Designing a minibinder against a GIY-YIG domain protein

The binder covers a short helix and the neighboring loops and strands of its target, a GIY-YIG domain-containing protein from Alphaproteobacteria. This surface mixes aromatic rings with positively charged lysines and arginines. The binder has 74 residues and meets it mainly with its first and third helices.

Target sequence: MLLAGGFEHTADWVLVSGDLRPSEVLPKRRGVYAFMKDDDALYVGVATMGLAKRLYFYGRPGVTQRTSQRIGAALKAELEAGATIRIFTASPPDLEWNGLPVAGDAGLELGLIQTFRPPWNLRSSKAASSPGSL

Starting binder: NKELEKKIKIIKKRIDILTELLYDFDLEGEDERSRNATEEEKKIAKEISDIIMDEIYKNLAKLDFVTYLYKKSQ

Predicted starting complex, target first:
Amino acid sequence: MLLAGGFEHTADWVLVSGDLRPSEVLPKRRGVYAFMKDDDALYVGVATMGLAKRLYFYGRPGVTQRTSQRIGAALKAELEAGATIRIFTASPPDLEWNGLPVAGDAGLELGLIQTFRPPWNLRSSKAASSPGSL
Amino acid sequence: NKELEKKIKIIKKRIDILTELLYDFDLEGEDERSRNATEEEKKIAKEISDIIMDEIYKNLAKLDFVTYLYKKSQ
């Protein structure tokens, strides 16, 4: 489904000497990303700061970056258990509705969260508070 | 090899410093600093953070290479 939707397998999550990193340099452009274990989407997010920077923080989260800390720890745990976790990305264009701007990546993120219900996406945190993913 | 170990430590320290700078130029979040930033300030911060991120990747590549040499020397 993701490939048919224009997503690309851009990298894998890897441990390099115990440090969590993407296996490839990711693009600087903004976009949507999904962390896939086999056919299961574990997490979906949007990188308004750019894919390269956003994914870097999962391996090197700041002290106030609670979502990066949580997802980074979950990724490490899966890799230590021997799982392969692939990174899929897409950079959809912005859209508009009756001349009003619509962020294509934020809309796609929401649609994918609603469709796949990834276990690492916290339902109430995203609806009720500012995104701690940044 | 002690020289390779020293190089690894220096590169890691450089990456740590660059990463701290990267946090300082992140105005794309939903914290108060990001909400209060103008579009011009966000654009400038993005330009600077992109430069910092490039430098981080350059140093990660150096780290990977020197780490490879160190492992071969053991």
């Amino acid at each position: 489904m993701l490939l048919a939707g224009g997503f690309e397998h851009t990298a894998d999550w890897v441990l390099v000497s115990g440090d969590l990193r993407p296996s490839e340099v990711l693009p600087k452009r903004r976009g949507v990303y999904a962390f896939m274990k086999d056919d299961d989407a574990l997490y979906v997010g949007v990188a308004t700061m750019g894919l390269a920077k956003r994914l870097y923080f999962y391996g090197r989260p700041g002290v106030t970056q609670r979502t990066s800390q949580r997802i980074g720890a979950a990724l490490k745990a899966e890799l230590e258990a021997g799982a392969t976790i692939r990174i899929f990305t897409a950079s959809p264009p912005d859209l508009e509705w009756n001349g009003l701007p619509v962020a294509g990546d934020a809309g796609l993120e929401l649609g994918l969260i609603q469709t796949f219900r990834p276990p690492w996406n916290l339902r109430s945190s995203k609806a009720a508070s500012s995104p701690g993913s940044l | 090899n002690k020289e390779l170990e020293k190089k690894i430590k220096i590169i890691k320290k450089r990456i740590d410093i660059l990463t701290e700078l990267l946090y300082d130029f992140d105005l794309e979040g939903e914290d108060e600093r990001s909400r209060n930033a103008t579009e011009e300030e966000k654009k400038i911060a993005k330009e600077i953070s992109d430069i910092i991120m490039d430098e981080i990747y350059k140093n990660l590549a150096k780290l990977d290479f020197v780490t490879y040499l160190y492992k071969k020397s053991q």

All structures and outcomes here come from computation, and none has been measured in an experiment. Each candidate is made from the incumbent, the best design so far, and compared with it. Substitutions are always in the binder, and the target's residues are marked as such.

What does D54E do in the third helix?

Prediction: The substitution is tolerated, with no clear gain. D54 forms a salt bridge with target K28, and the longer glutamate keeps it while also resting against the lysine. Either acid appears to serve, and the starting design remains the incumbent.

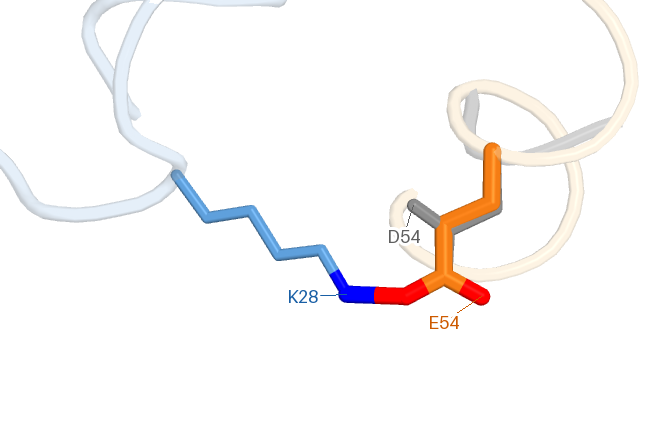
D54E beside target K28, with the old side chain in gray, the new one in orange and the target's residues in blue. These views use one predicted model apiece and draw its polar contacts as dashes; a bond that most other predictions lack is treated as absent in the text.

How does Y23D, in the first helix, affect the design?

Prediction: Computed affinity is about the same. Y23 lies against target F57, P61 and G62 and hydrogen-bonds to the target backbone from R60 to G62. Of these contacts, aspartate keeps only F57, but it adds a hydrogen bond to target Q65. New contacts elsewhere, including a salt bridge from binder D26 to target K53, may compensate.

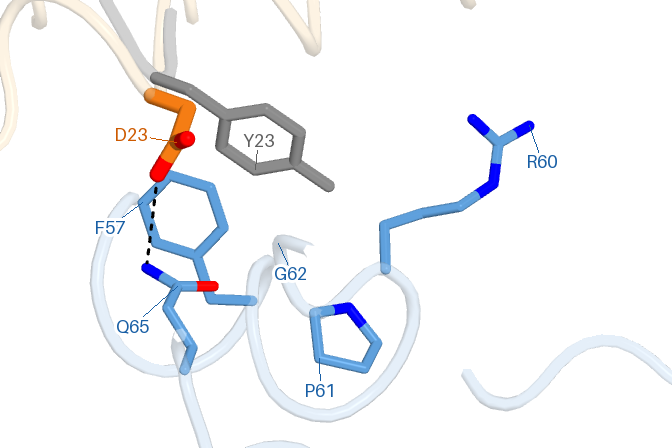
Y23D with target F57, R60, P61, G62 and Q65.

What happens when K46E reverses a charge in the third helix?

Prediction: The change is computed to be neutral. Binder K46 sits near the like charge of target K53. Glutamate removes that potential repulsion but only grazes K53 and forms no salt bridge, which may be why little comes of it.

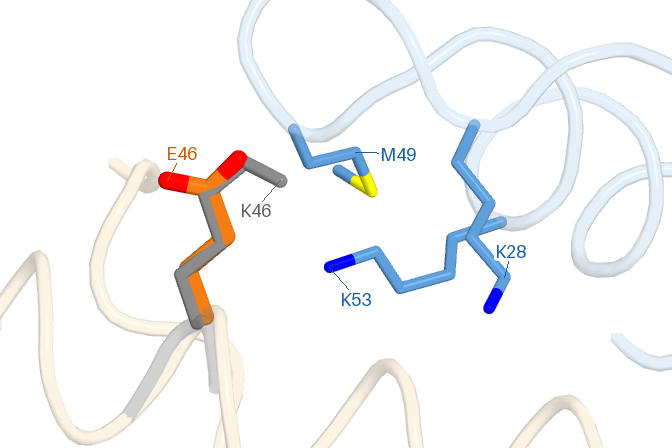
K46E with target K28, M49 and K53.

And K46W, at the same position?

Prediction: This candidate is level with the incumbent by the score. Tryptophan also removes the charge near target K53, and it settles against target T48, M49 and G50. The added packing brings no evident benefit, so K46 stays.

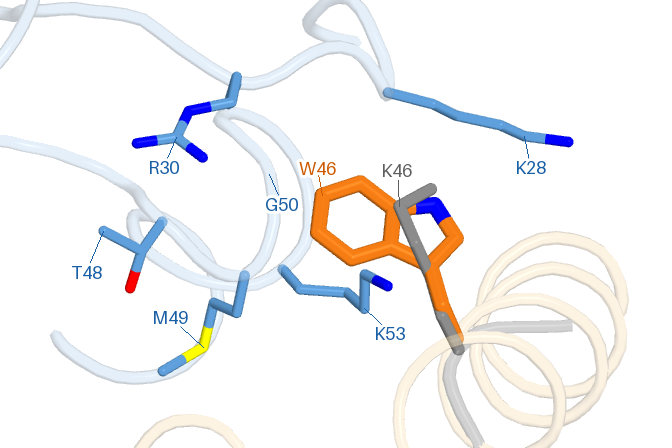
K46W with target T48, M49, G50, K53 and nearby residues.

What follows from L22W in the first helix?

Prediction: The substitution is predicted to be severely damaging. L22 nestles among target K53, Y56 and F57, whereas with tryptophan the binder cannot be placed reliably. The large ring probably does not fit the space that leucine fills, though there is no dependable structure to show this.

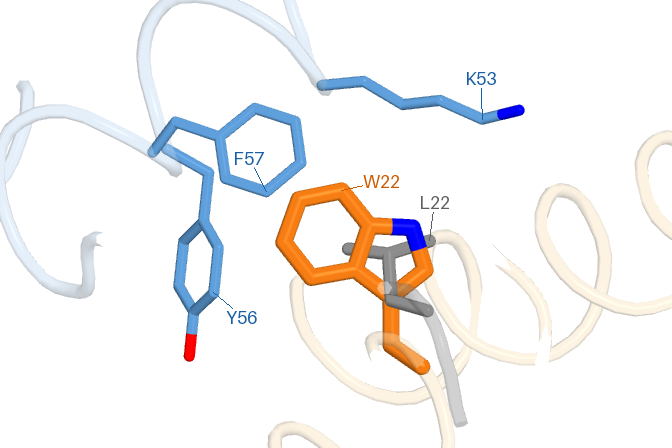
L22W with target K53, Y56 and F57.

How does K71N fare, near the end of the third helix?

Prediction: Modelled binding is essentially unchanged. K71 only brushes target S17, and asparagine makes no lasting contact, so this position seems to contribute little.

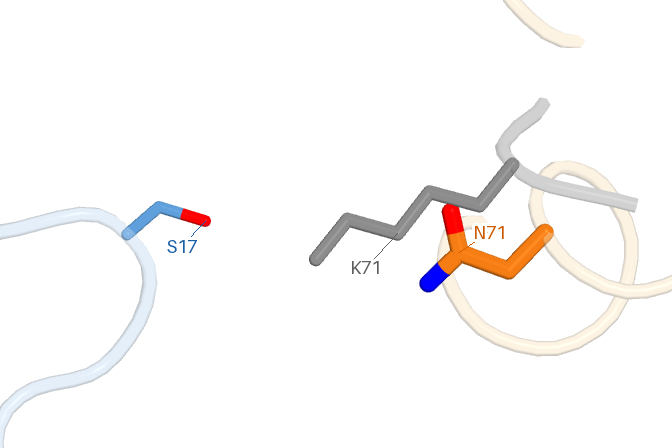
K71N with target S17.

What is the effect of M53Q in the third helix?

Prediction: Predicted affinity decreases. Binder M53 presses against target K53 and Y56, while glutamine only skims these and target A52. The side chains are similar in length, so the likely cause is the exchange of nonpolar packing for a polar amide.

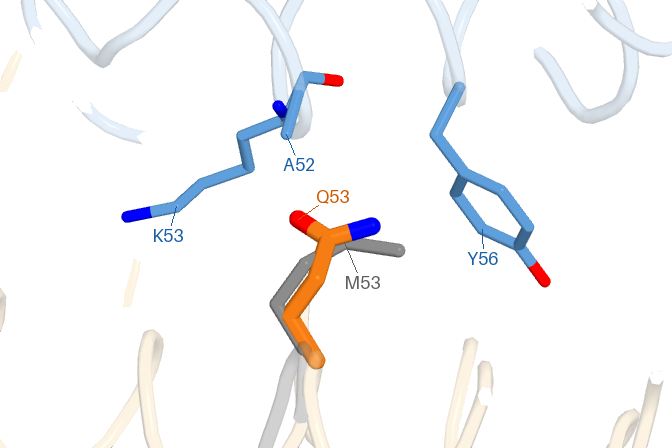
M53Q with target A52, K53 and Y56.

What if the substitution is M53Y?

Prediction: Tyrosine is predicted to be tolerated, without advantage. It maintains the packing against target K53 and Y56 and reaches target A52, while other contacts come and go. This site seems to accept a larger side chain that still offers a broad nonpolar face.

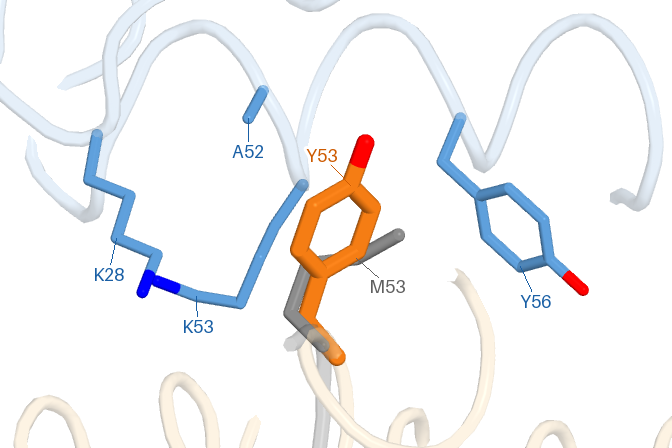
M53Y with target K28, A52, K53 and Y56.

What does S49E do, one helical turn away?

Prediction: Predicted binding is much weaker. S49 hydrogen-bonds to target K53, and glutamate turns this into a salt bridge with some packing. Binder D26 also pairs with that lysine, while binder D50 loses its own bridge to it. Crowding acids around one positive charge may cost more than the new pairs return.

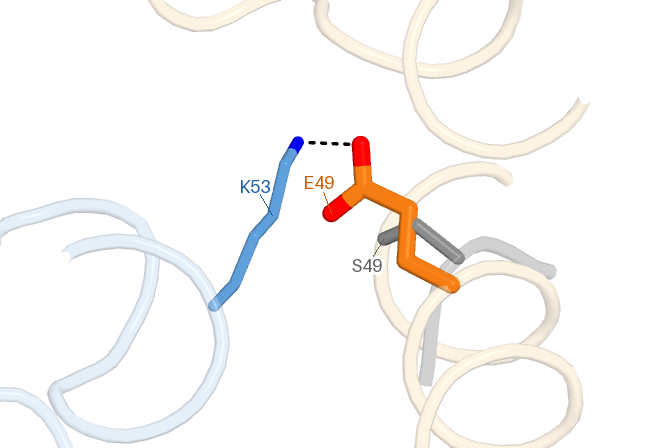
S49E with target K53.

How does the first helix respond to T19W?

Prediction: The substitution is computed to be highly unfavorable. T19 hydrogen-bonds to target Y56 and fits against both Y56 and target R60. The tryptophan candidate yields no trustworthy bound arrangement. Excess bulk is a plausible cause, as is the loss of the hydroxyl.

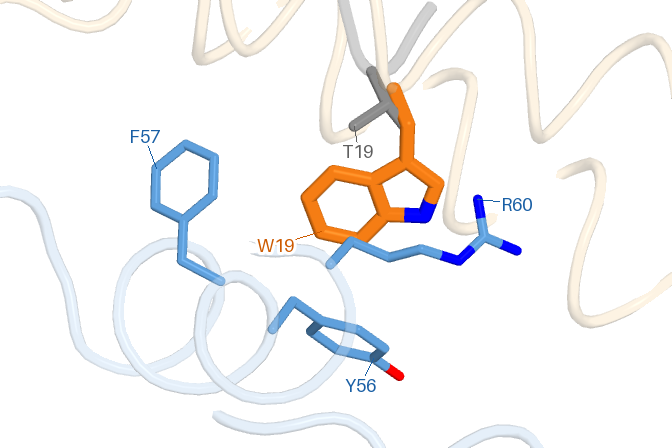
T19W with target Y56, F57 and R60.

Back in the third helix, what comes of M53E?

Prediction: Predicted affinity decreases sharply. Glutamate forms a salt bridge with target K53 and a hydrogen bond to its backbone, but gives up methionine's contact with target Y56. Binder T19 and Y23 also lose some packing. Taken with glutamine and tyrosine, this suggests that nonpolar surface matters more here than charge pairing.

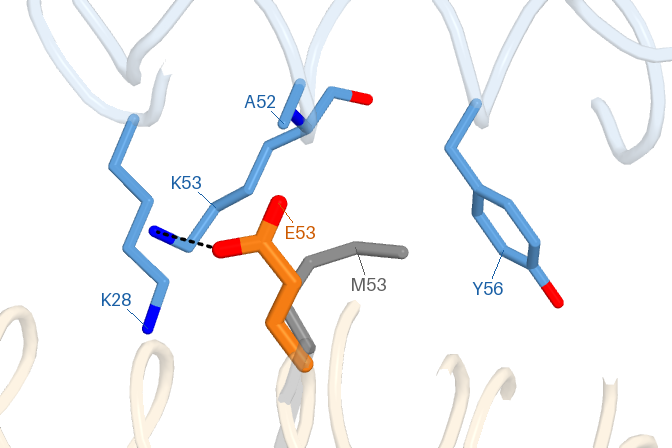
M53E with target K28, A52, K53 and Y56.

What does E30R change in the loop after the first helix?

Prediction: Computed affinity holds about steady. E30 has only a glancing contact with target S130, and arginine finds no stable partner. The position is probably too peripheral for its charge to matter.

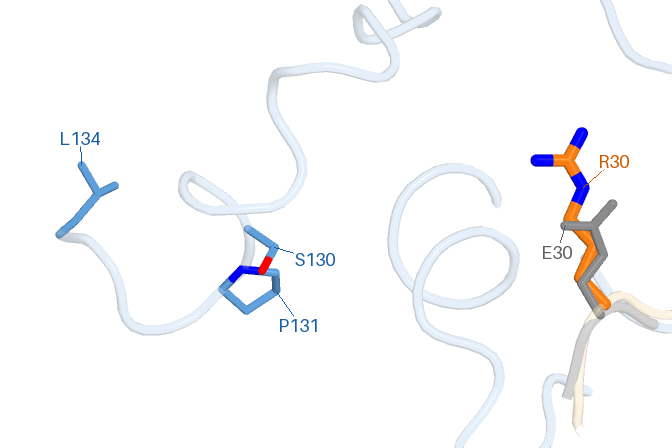
E30R with target S130, P131 and L134.

How do D50W and M53Y behave together in the third helix?

Prediction: The pair is tolerated but does not displace the incumbent. W50 trades the salt bridge to target K53 for packing against target K28, G50, A52 and K53. Y53 meets target K28, A52 and K53 but leaves target Y56, and binder Y23 loses hydrogen bonds to the target backbone while gaining other contacts. Gains and losses may cancel.

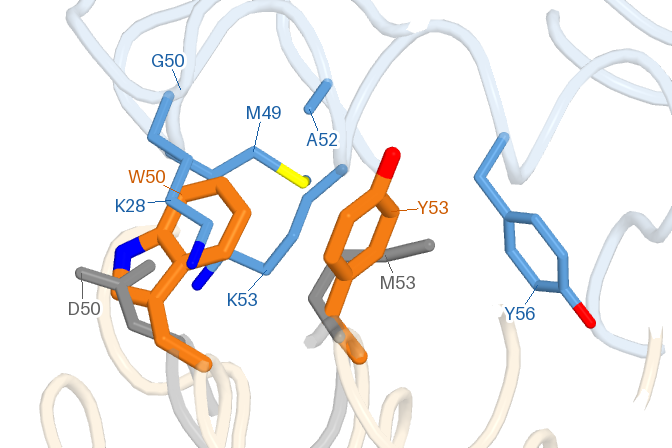
D50W and M53Y with target K28, G50, A52, K53 and Y56.

What does Y23K do in the first helix?

Prediction: The candidate is inferior by the score. Lysine keeps tyrosine's contact with target F57 and its hydrogen bond to the backbone of target R60, but loses target P61 and G62. Unlike aspartate, it brings no compensating contacts, and its positive charge may suit this basic surface poorly.

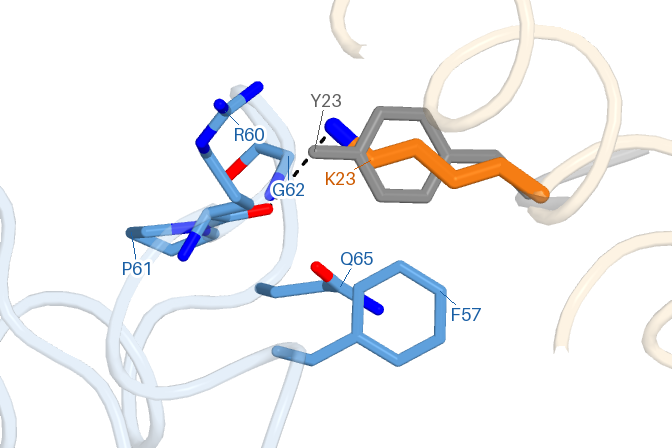
Y23K with target F57, R60, P61, G62 and Q65.

What about K42R, early in the third helix?

Prediction: Predicted affinity increases, and this candidate becomes the incumbent. K42 has no lasting contact with the target, and arginine just reaches target M49, which explains little by itself. The benefit may come through the binder's loop, where D26 now rests on target F57, and E28 meets target A47 and hydrogen-bonds to the backbone of target T48.

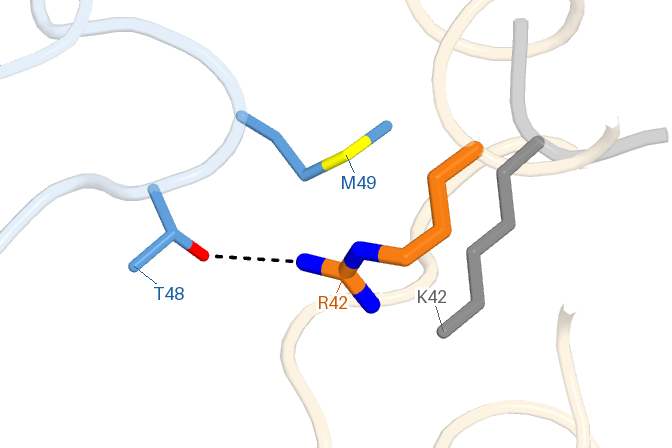
K42R with target T48 and M49.

With R42 in place, what does Y57E do in the third helix?

Prediction: The substitution is computed to be favorable and is carried forward. Y57 lies against target V25 and A52. Glutamate instead forms a salt bridge with target K28, which binder M53 now also touches. At this position, a complementary charge appears to be worth more than the ring's packing.

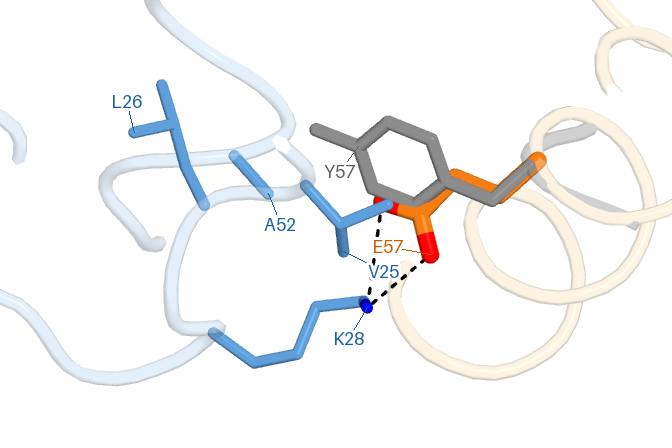
Y57E with target V25, L26, K28 and A52.

What results from Y23P in the first helix with E30A in the loop?

Prediction: Predicted binding is weaker, and neither substitution is kept. Y23's packing and hydrogen bonds along the target loop give way to a hydrogen bond from proline's backbone to target K53, and binder F25 and D26 shift onto target M49. Position 30 has no steady contact before or after, so proline, which can distort a helix, is the likelier cause, though it is not tested alone.

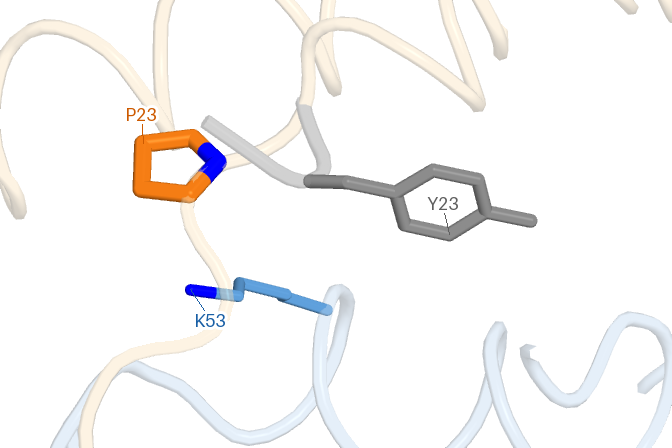
Y23P with target K53, the old binder laid onto the new pose.

What results from K13S in the first helix with S49V in the third?

Prediction: The pair is predicted to be advantageous and joins the incumbent. Position 13 makes no steady target contact in either form. Valine gives up serine's hydrogen bond to target K53 but still lies against it. Binder D26 gains a salt bridge with that lysine, and binder Y23 a hydrogen bond to the backbone of target G62. A small nonpolar residue may suit the lysine's hydrocarbon stem, but neither substitution can be credited separately.

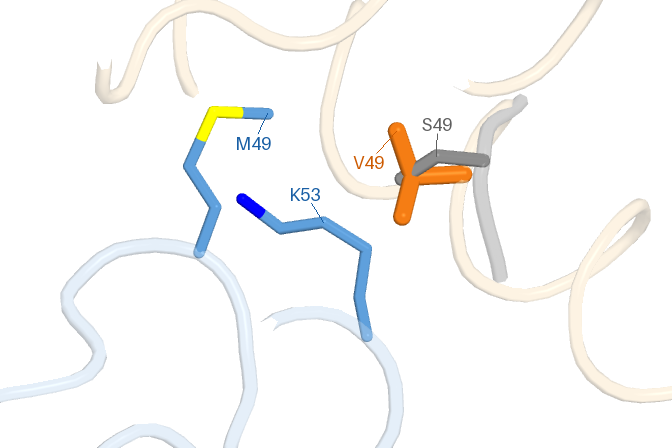
S49V with target M49 and K53.

The best design overall carries K13S, K42R, S49V and Y57E. It is far superior to the start by the score, and its interface is predicted with confidence.

Final binder: NKELEKKIKIIKSRIDILTELLYDFDLEGEDERSRNATEEERKIAKEIVDIIMDEIEKNLAKLDFVTYLYKKSQ

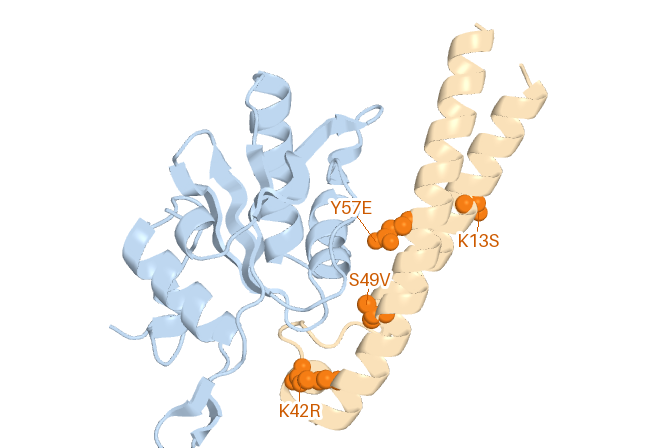
The final complex, with the target in pale blue, the binder in pale orange and the side chains that differ from the start as orange spheres.

The predictions favor a binder that fits closely around target K53, Y56 and F57. That means keeping T19 and L22, with I56 against target Y56 and methionine or tyrosine at binder position 53. Y23 covers the adjoining target loop, although aspartate is tolerated there. Around this center, acids meet the target's positive charges: D16 with target R60, D26 and E28 with target K53, D54 and E57 with target K28, and D64 with target R21. Binder position 49 does best small and uncharged, and arginine is preferred to lysine at 42.

The predictions disfavor tryptophan at binder positions 19 and 22, glutamine or glutamate at 53, glutamate at 49, and lysine or probably proline at 23. Even on this basic surface, a new salt bridge is not expected to help where it displaces central packing or crowds other acids.